# Mutations at the interface of a minibinder with dihydrofolate reductase type A13

The target is dihydrofolate reductase type A13 from Escherichia coli.

Target sequence: MNPESVRIYLVAAMGANRVIGNGPDIPWKIPGEQKIFRRLTESKVVVMGRKTFESIGKPLPNRHTVVLSRQAGYSAPGCAVVSTLSHVSPSTAEHGKELYVARGAEVYALALPHANGVFLSEVHQTFEGDAFFPVLNAAEFEVVSSETIQGTITYTHSVYARRNG

Starting binder sequence: SEEELKRRIKKVIREALEALEKFLVEGEDEKVTKKKFKKLRKKFKKLAKKSKDKEDARAFRDMFQILYDEVQ

This is the structural model for those sequences.
Amino acid sequence: MNPESVRIYLVAAMGANRVIGNGPDIPWKIPGEQKIFRRLTESKVVVMGRKTFESIGKPLPNRHTVVLSRQAGYSAPGCAVVSTLSHVSPSTAEHGKELYVARGAEVYALALPHANGVFLSEVHQTFEGDAFFPVLNAAEFEVVSSETIQGTITYTHSVYARRNG
Amino acid sequence: SEEELKRRIKKVIREALEALEKFLVEGEDEKVTKKKFKKLRKKFKKLAKKSKDKEDARAFRDMFQILYDEVQ
Repeated sequence: MNPESVRIYLVAAMGANRVIGNGPDIPWKIPGEQKIFRRLTESKVVVMGRKTFESIGKPLPNRHTVVLSRQAGYSAPGCAVVSTLSHVSPSTAEHGKELYVARGAEVYALALPHANGVFLSEVHQTFEGDAFFPVLNAAEFEVVSSETIQGTITYTHSVYARRNG
Repeated sequence: SEEELKRRIKKVIREALEALEKFLVEGEDEKVTKKKFKKLRKKFKKLAKKSKDKEDARAFRDMFQILYDEVQ
């Protein structure tokens, strides 16, 4: 591991059946969970897929945007464009050594092989959906903390770290 | 038409981006911004549910949610 390389983390909330979305909708609102999300993403680098970026066509305000695209020569003015997350230089990530993937089933799947950790909230209910969070391989990731939060919607928040081998 | 629907959805997303820019750059009040986002979320969901293009709908949802999270 190169200690100067950008660290990559996935941040997600999912149902018990791993659903993260249903068409245009996310079927739950978890009180308090967004506080965790906001704290983590204050490091200010947002990764998104090409089609997601193209819905606005410009970078987010006061955020560094990294667009993930396998399209050769793809350009996103004002953003860094990468074809893979295997190595992202500190200059690409700007303002930090941490890069967060916070939305998009395809982006999660592409990022997971390179992720240093995962912050995952699992709602204790199943939902209908068409987008899923990828399965974490226990040989690659270990749980380093876990807390179940009781409420109107009960969920377990777990932090996973990539195993060193 | 599907193209007209996509244009309307993208307009809602761009309105959300404008509201976020006012909040972050121009210092608009947090409560005012959250109220704008509540209305935009309702509008987004209504329009996006009509879309037949699931891949585009997921991309639009992901962008809207990214913007929404910035205000929360």

All structures and outcomes here are computed rather than measured, and real binding may differ.

## The first helix and the core of the third

The first design combines Leu24Glu in the binder's first helix with Met63Ala and Gln65Phe in its third, for a large predicted gain, and becomes the running best. Leu24 lies against target Pro61, whereas Glu24 makes a salt bridge with target Arg63 and a backbone hydrogen bond with target Asn62. Ala63 withdraws from target Met48 and Thr52 but still meets Ile56, while Phe65 keeps glutamine's contacts with target Ile26 and Arg103 and adds Asp25.

Binder Ile13 and Arg14 also reach the target helix at Glu54 to Ile56. The smaller residue at 63 may let the helices settle together, although no single mutation can be credited.

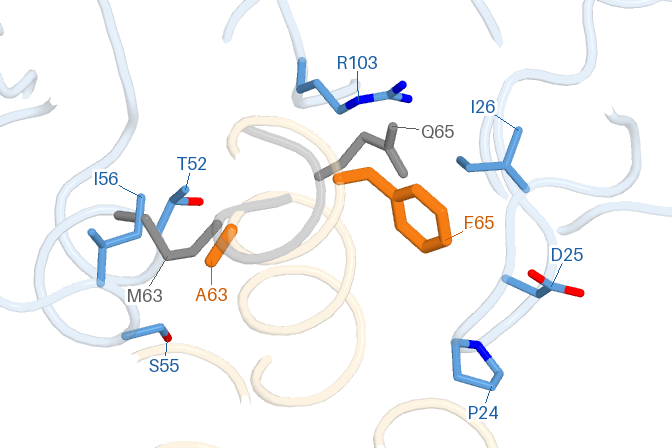
Met63Ala and Gln65Phe, with old side chains in gray, new ones in orange, and target residues including Ile26, Ile56 and Arg103 in blue. The close-ups each come from a single predicted structure, whose polar contacts are dashed; the description keeps to bonds found in a majority of the models.

Asp62Leu, in the third helix, is predicted to impair binding severely and is discarded. Aspartate rests against target Arg103; leucine keeps that contact and adds target Thr52 and Gly104. The extra packing apparently cannot replace a small, negatively charged group beside the arginine. Binder Arg14 and Leu17 also lose their hold on target Glu54 and Ile56, respectively.

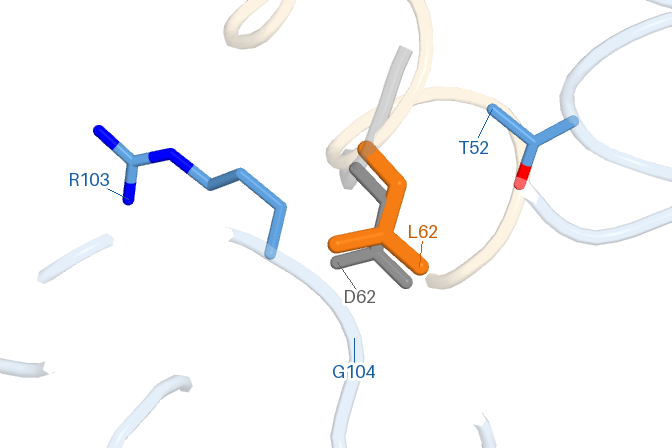
Asp62Leu beside target Thr52, Arg103 and Gly104.

With Phe65Trp, one turn further along, predicted affinity decreases slightly, so phenylalanine stays. Tryptophan retains target Ile26 and Arg103, exchanges Asp25 for Lys29, and donates a hydrogen bond to the backbone of target Pro24. The larger ring may fit this loop a little less well despite the added bond.

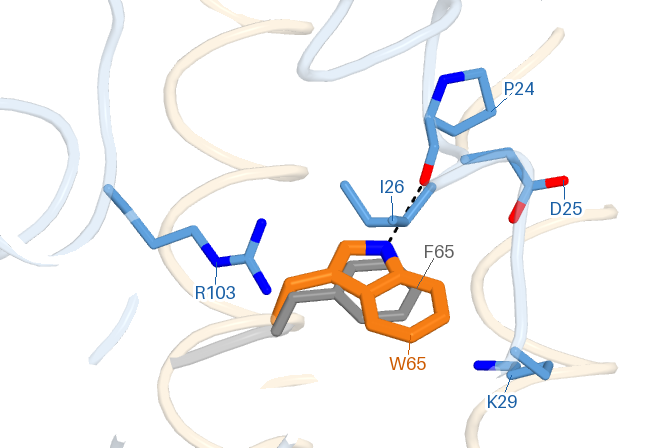
Phe65Trp among target Pro24, Asp25, Ile26, Lys29 and Arg103.

Lys10Tyr in the first helix, with Ile66Glu and Asp69Asn in the third, produces a large predicted loss and is not retained. Tyr10 makes fuller contact with target Ser55 than lysine does. Glu66 remains against target Met48 and Leu60, like isoleucine, but trades Arg103 for Ile56, and Asn69 gives up the salt bridge to target Arg103. Burying a carboxylate among hydrophobic side chains is a plausible cause, since it sheds water without gaining a charged partner.

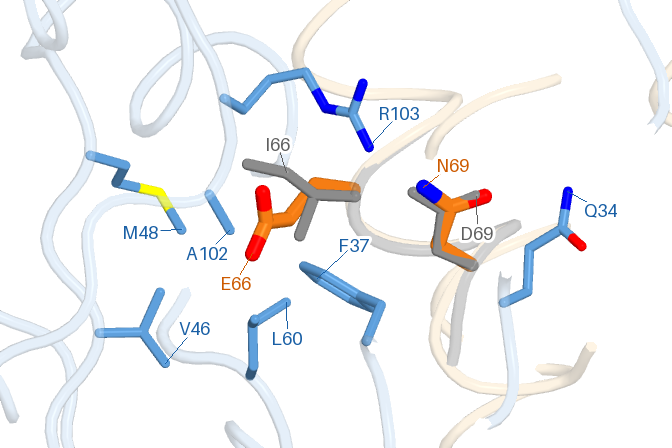
Ile66Glu and Asp69Asn near target Phe37, Met48, Leu60 and Arg103.

## The second helix and the two ends of the third

Lys45Tyr and Ala48Ile in the second helix, together with Ala59Glu in the third, are computed to be unfavorable and are dropped. Tyr45 replaces a salt bridge to target Asp25 with a hydrogen bond, and binder Arg41 loses its own bridge to that aspartate. Ile48 meets target Pro24 as alanine does, while Glu59 stays on target Lys51 and adds hydrogen bonds to Thr52. The lost charge pairing may outweigh these additions.

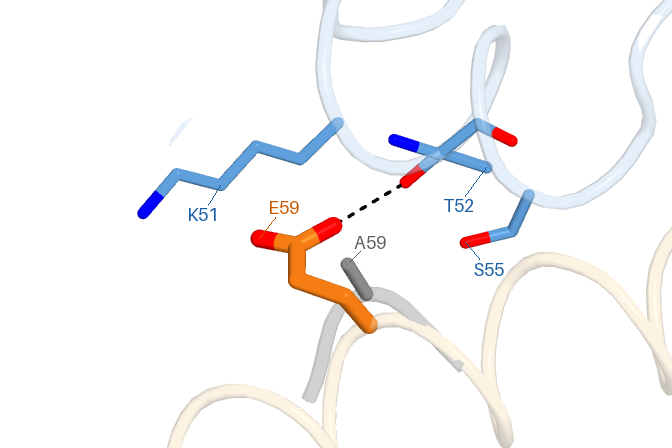
Ala59Glu beside target Lys51, Thr52 and Ser55.

Glu70Ala, near the end of the third helix, is predicted to improve binding and joins the running best. Glutamate contacts target Phe37, forms a backbone hydrogen bond with Arg38 and pairs with Arg63, whereas alanine only grazes these target residues. Contacts alone do not explain the gain. One inference is that holding a charge beside the aromatic ring costs more than the salt bridge returns.

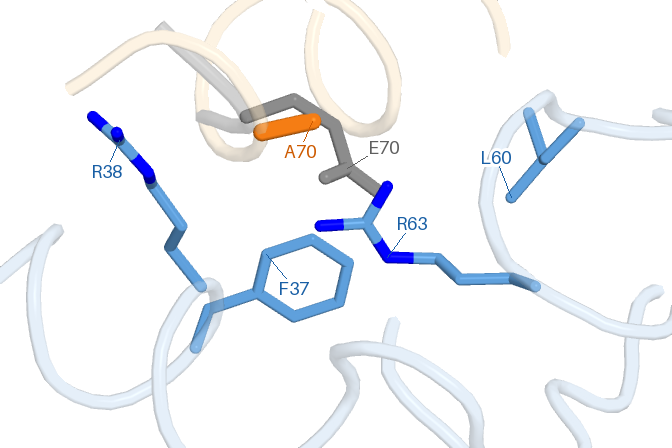
Glu70Ala with target Phe37, Arg38, Leu60 and Arg63.

Phe44Met, Ala48Trp and Ala59Ser together give a slight predicted loss, leaving the running best unchanged. Binder positions 44 and 48 still face target Pro24, and position 59 still faces target Lys51. With the same partners before and after, the cause is unclear, but the added bulk at 48 finds nothing new to touch.

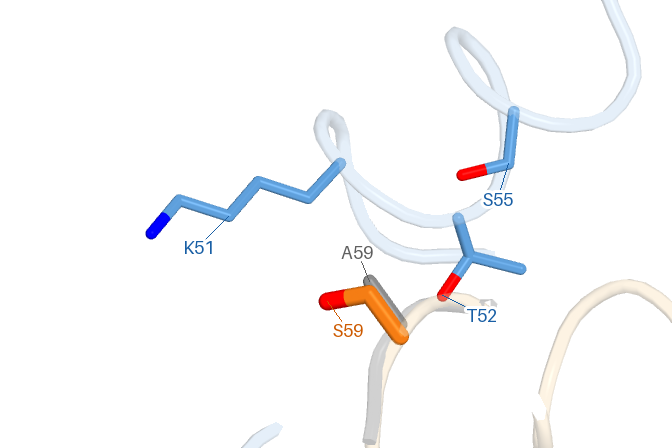
Ala59Ser next to target Lys51, Thr52 and Ser55.

Arg41Lys in the second helix, with Ala70Leu and Val71Met in the third, leaves predicted affinity about the same and is not adopted. Leu70 fills out the site that alanine only skims, meeting target Phe37, Arg38, Leu60 and Arg63. Lys41, however, loses arginine's salt bridge to target Asp25 and hydrogen bond to the Ile26 backbone, and Met71 loses a backbone hydrogen bond to target Arg38. These effects may cancel.

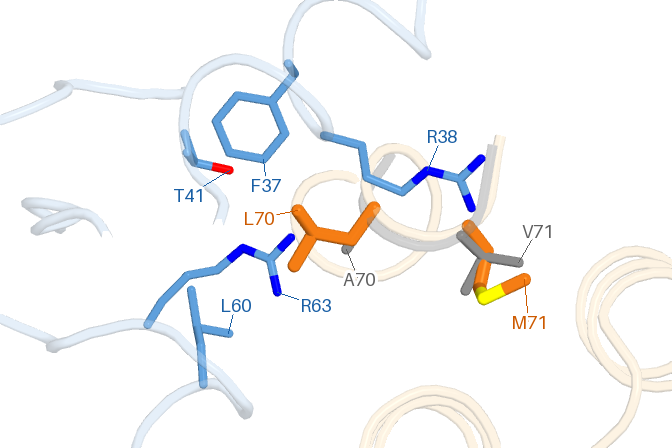
Ala70Leu and Val71Met near target Phe37, Arg38, Leu60 and Arg63.

The combination of Phe44Glu, Ala59Trp and Asp69Tyr is predicted to be tolerated, without displacing the running best. Glu44 largely lets go of target Pro24, and Trp59 stays on target Lys51, which loses its salt bridge with binder Glu55. Tyr69 gives up the bridge to target Arg103 but spreads over Ile26, Gln34 and Phe37, so aromatic packing may compensate for lost charge pairing.

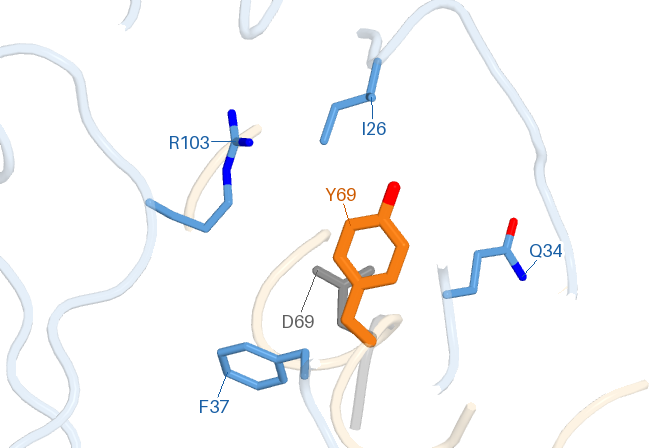
Asp69Tyr among target Ile26, Gln34, Phe37 and Arg103.

Ala57His, early in the third helix, is computed to be neutral and is not kept. Alanine only brushes target Gly23, and histidine is similarly marginal against target Gly23 and Pro24. The position probably lies too far toward the rim for this exchange to matter.

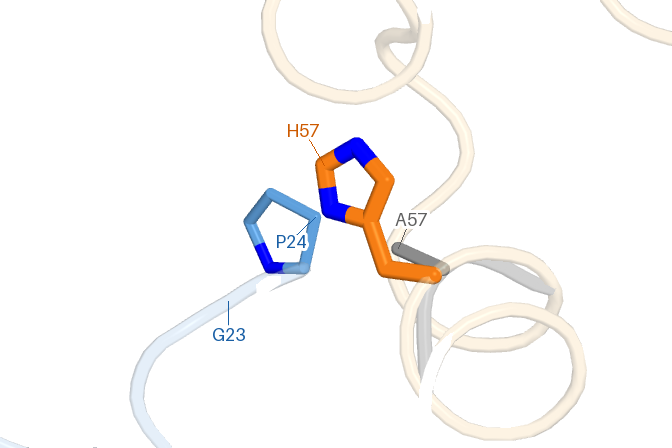
Ala57His near target Gly23 and Pro24.

## The surface around target Phe37, Met48 and Leu60

Under the reversions Glu24Leu, Ala63Met and Ala70Glu, predicted affinity decreases sharply, and the running best stands. Leu24 loses the salt bridge to target Arg63, while Glu70 regains one and returns its charge to the side of target Phe37. Met63 again reaches target Met48 and Thr52, and binder Ile13 and Arg14 lose their contacts with the target helix. This mirrors the first design and supports, without isolating, the idea that methionine props the helices apart.

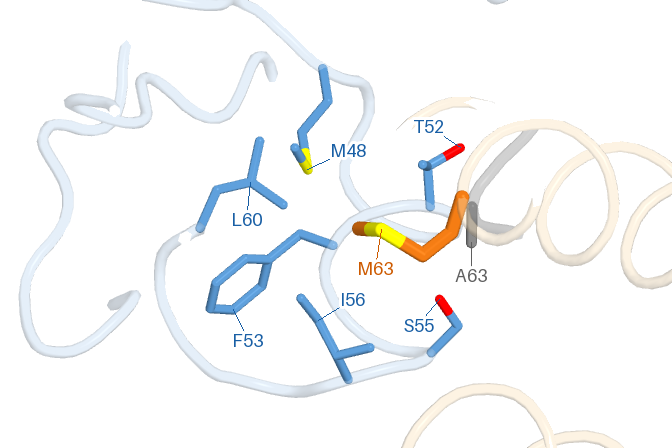
Ala63Met with target residues including Met48, Thr52, Ser55 and Ile56.

Arg14Lys, Ala59Ser and Ile66Leu bring no appreciable predicted change and are set aside. Lys14 lacks arginine's hydrogen bond to the backbone of target Glu54, and Ser59 stays against target Lys51. Leu66 keeps target Arg103 and exchanges Leu60 for Phe37, Met48 and Ala102, suggesting that this largely hydrophobic site accepts either aliphatic shape.

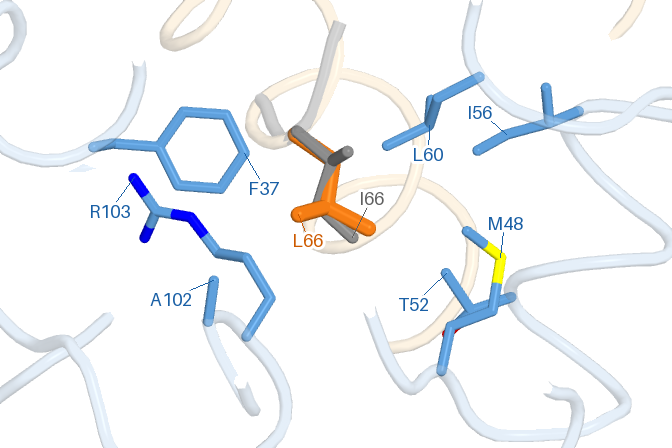
Ile66Leu among target Phe37, Met48, Leu60, Ala102 and Arg103.

Glu30Pro and Arg41Lys in the second helix, with Ala70Leu in the third, are predicted to be slightly advantageous, and all enter the running best. Pro30 gives up a salt bridge with target Arg38, and Lys41 again loses the bonds to target Asp25 and Ile26. Leu70 once more nestles against target Phe37, Arg38, Leu60 and Arg63, offering nonpolar bulk without a charge. The earlier, neutral design with Lys41 and Leu70 differs only at binder positions 30 and 71, so the small margin cannot be assigned to leucine alone.

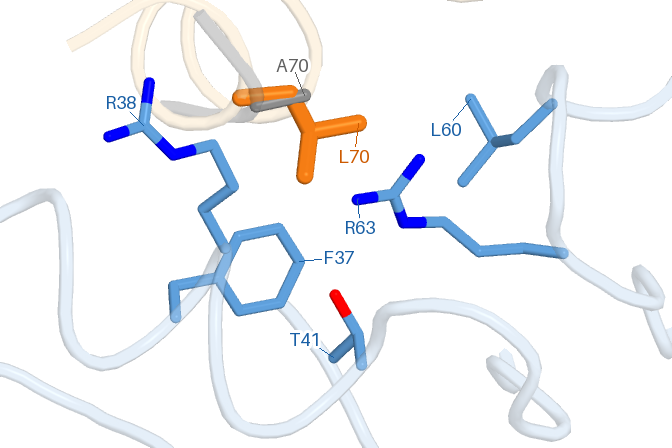
Ala70Leu beside target Phe37, Arg38, Thr41, Leu60 and Arg63.

Leu20Val in the first helix, with Ile66Tyr and Asp69Val in the third, is predicted to be damaging and is rejected. Val20 preserves the contact with target Pro61, while Val69 loses the salt bridge to target Arg103. Tyr66 extends beyond isoleucine's contacts to target Val46, Met48 and Thr52, and hydrogen bonds to the target backbone at Val47, Ala102 and Arg103. Meanwhile binder Leu17, Glu21 and Glu24 each lose a contact, so the ring may be accommodated at the first helix's expense, though either valine could contribute.

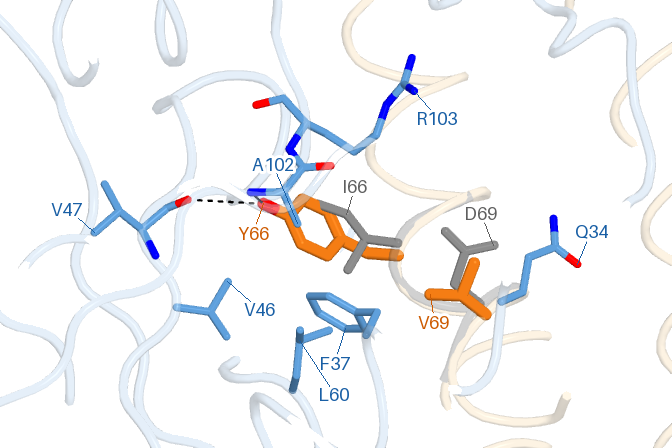
Ile66Tyr and Asp69Val with target residues including Phe37, Val47, Ala102 and Arg103.

## The C terminus and the edge of the first helix

Gln72Glu, at the binder's C terminus, leaves predicted binding essentially unchanged, and glutamine is retained. A contact with target Gln34 gives way to a salt bridge with target Lys35. Such a pair may be worth little at a chain end, where mobility and water compete with it.

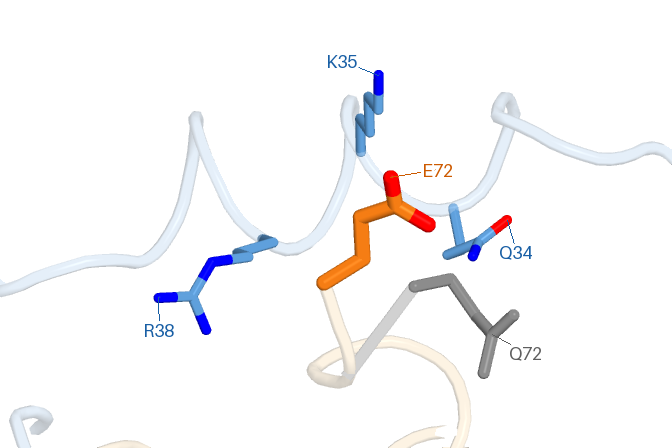
Gln72Glu near target Gln34, Lys35 and Arg38.

Arg14Asn and Val25His in the first helix, with Val71Arg in the third, are computed to be neutral together and are not carried forward. Asn14 loses the hydrogen bond to the backbone of target Glu54. His25 leans on target Pro61 and hydrogen bonds to Asn62, which valine scarcely reaches, and Arg71 gains a contact with target Gln34. These peripheral changes appear either minor or mutually offsetting.

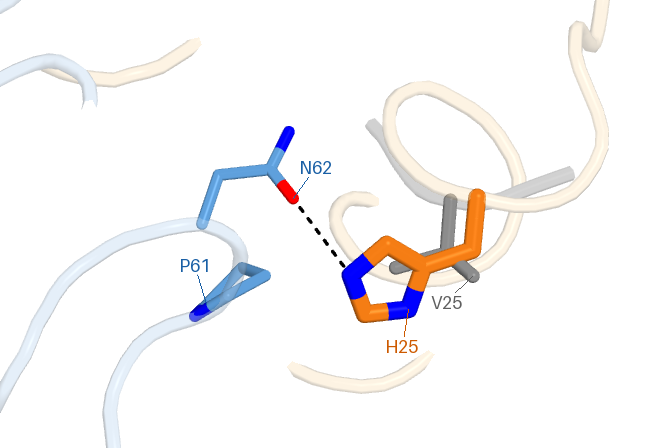
Val25His beside target Pro61 and Asn62.

## The interface as a whole

The best design overall carries Leu24Glu, Glu30Pro, Arg41Lys, Met63Ala, Gln65Phe and Glu70Leu. It shows a large predicted gain over the start, and its interface is modelled with confidence.

Final binder sequence: SEEELKRRIKKVIREALEALEKFEVEGEDPKVTKKKFKKLKKKFKKLAKKSKDKEDARAFRDAFFILYDLVQ

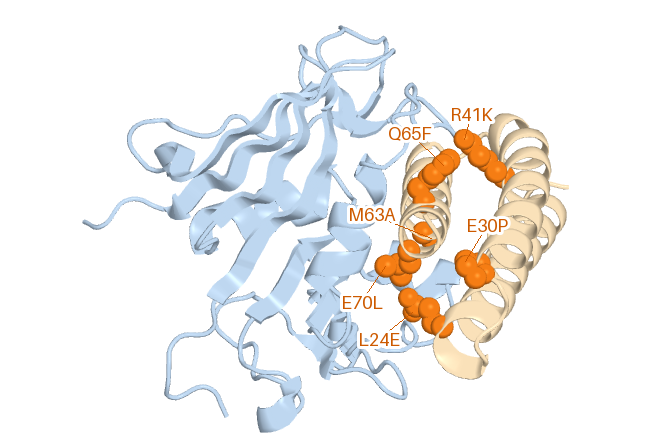
The final complex, with the target in pale blue, the binder in pale orange and side chains that differ from the start as orange spheres.

The predictions favor a binder whose third helix carries the core of the interface. Single mutations support Asp62 over leucine beside target Arg103, alanine over glutamate at 70 beside target Phe37 and, narrowly, Phe65 over tryptophan against target Ile26. Combined mutations suggest a small residue at 63 against target Ile56, isoleucine or leucine at 66, and leucine as another uncharged choice at 70. Binder Asp69 pairs with target Arg103, although a design with tyrosine there is tolerated.

On the flanks, the favored design sets binder Ile13, Leu17 and Leu20 along the target from Ser55 to Pro61, and binder Phe44 and Ala48 on target Pro24. Binder Glu21, Glu24 and Lys45 complement target Lys58, Arg63 and Asp25, respectively.

The predictions argue against leucine at 62 and glutamate at 70 and, less directly, against methionine at 63, glutamate or tyrosine at 66, bulk at 48, and leaving target Asp25 without a positive partner. They favor matching size and polarity to each site over simply adding contacts.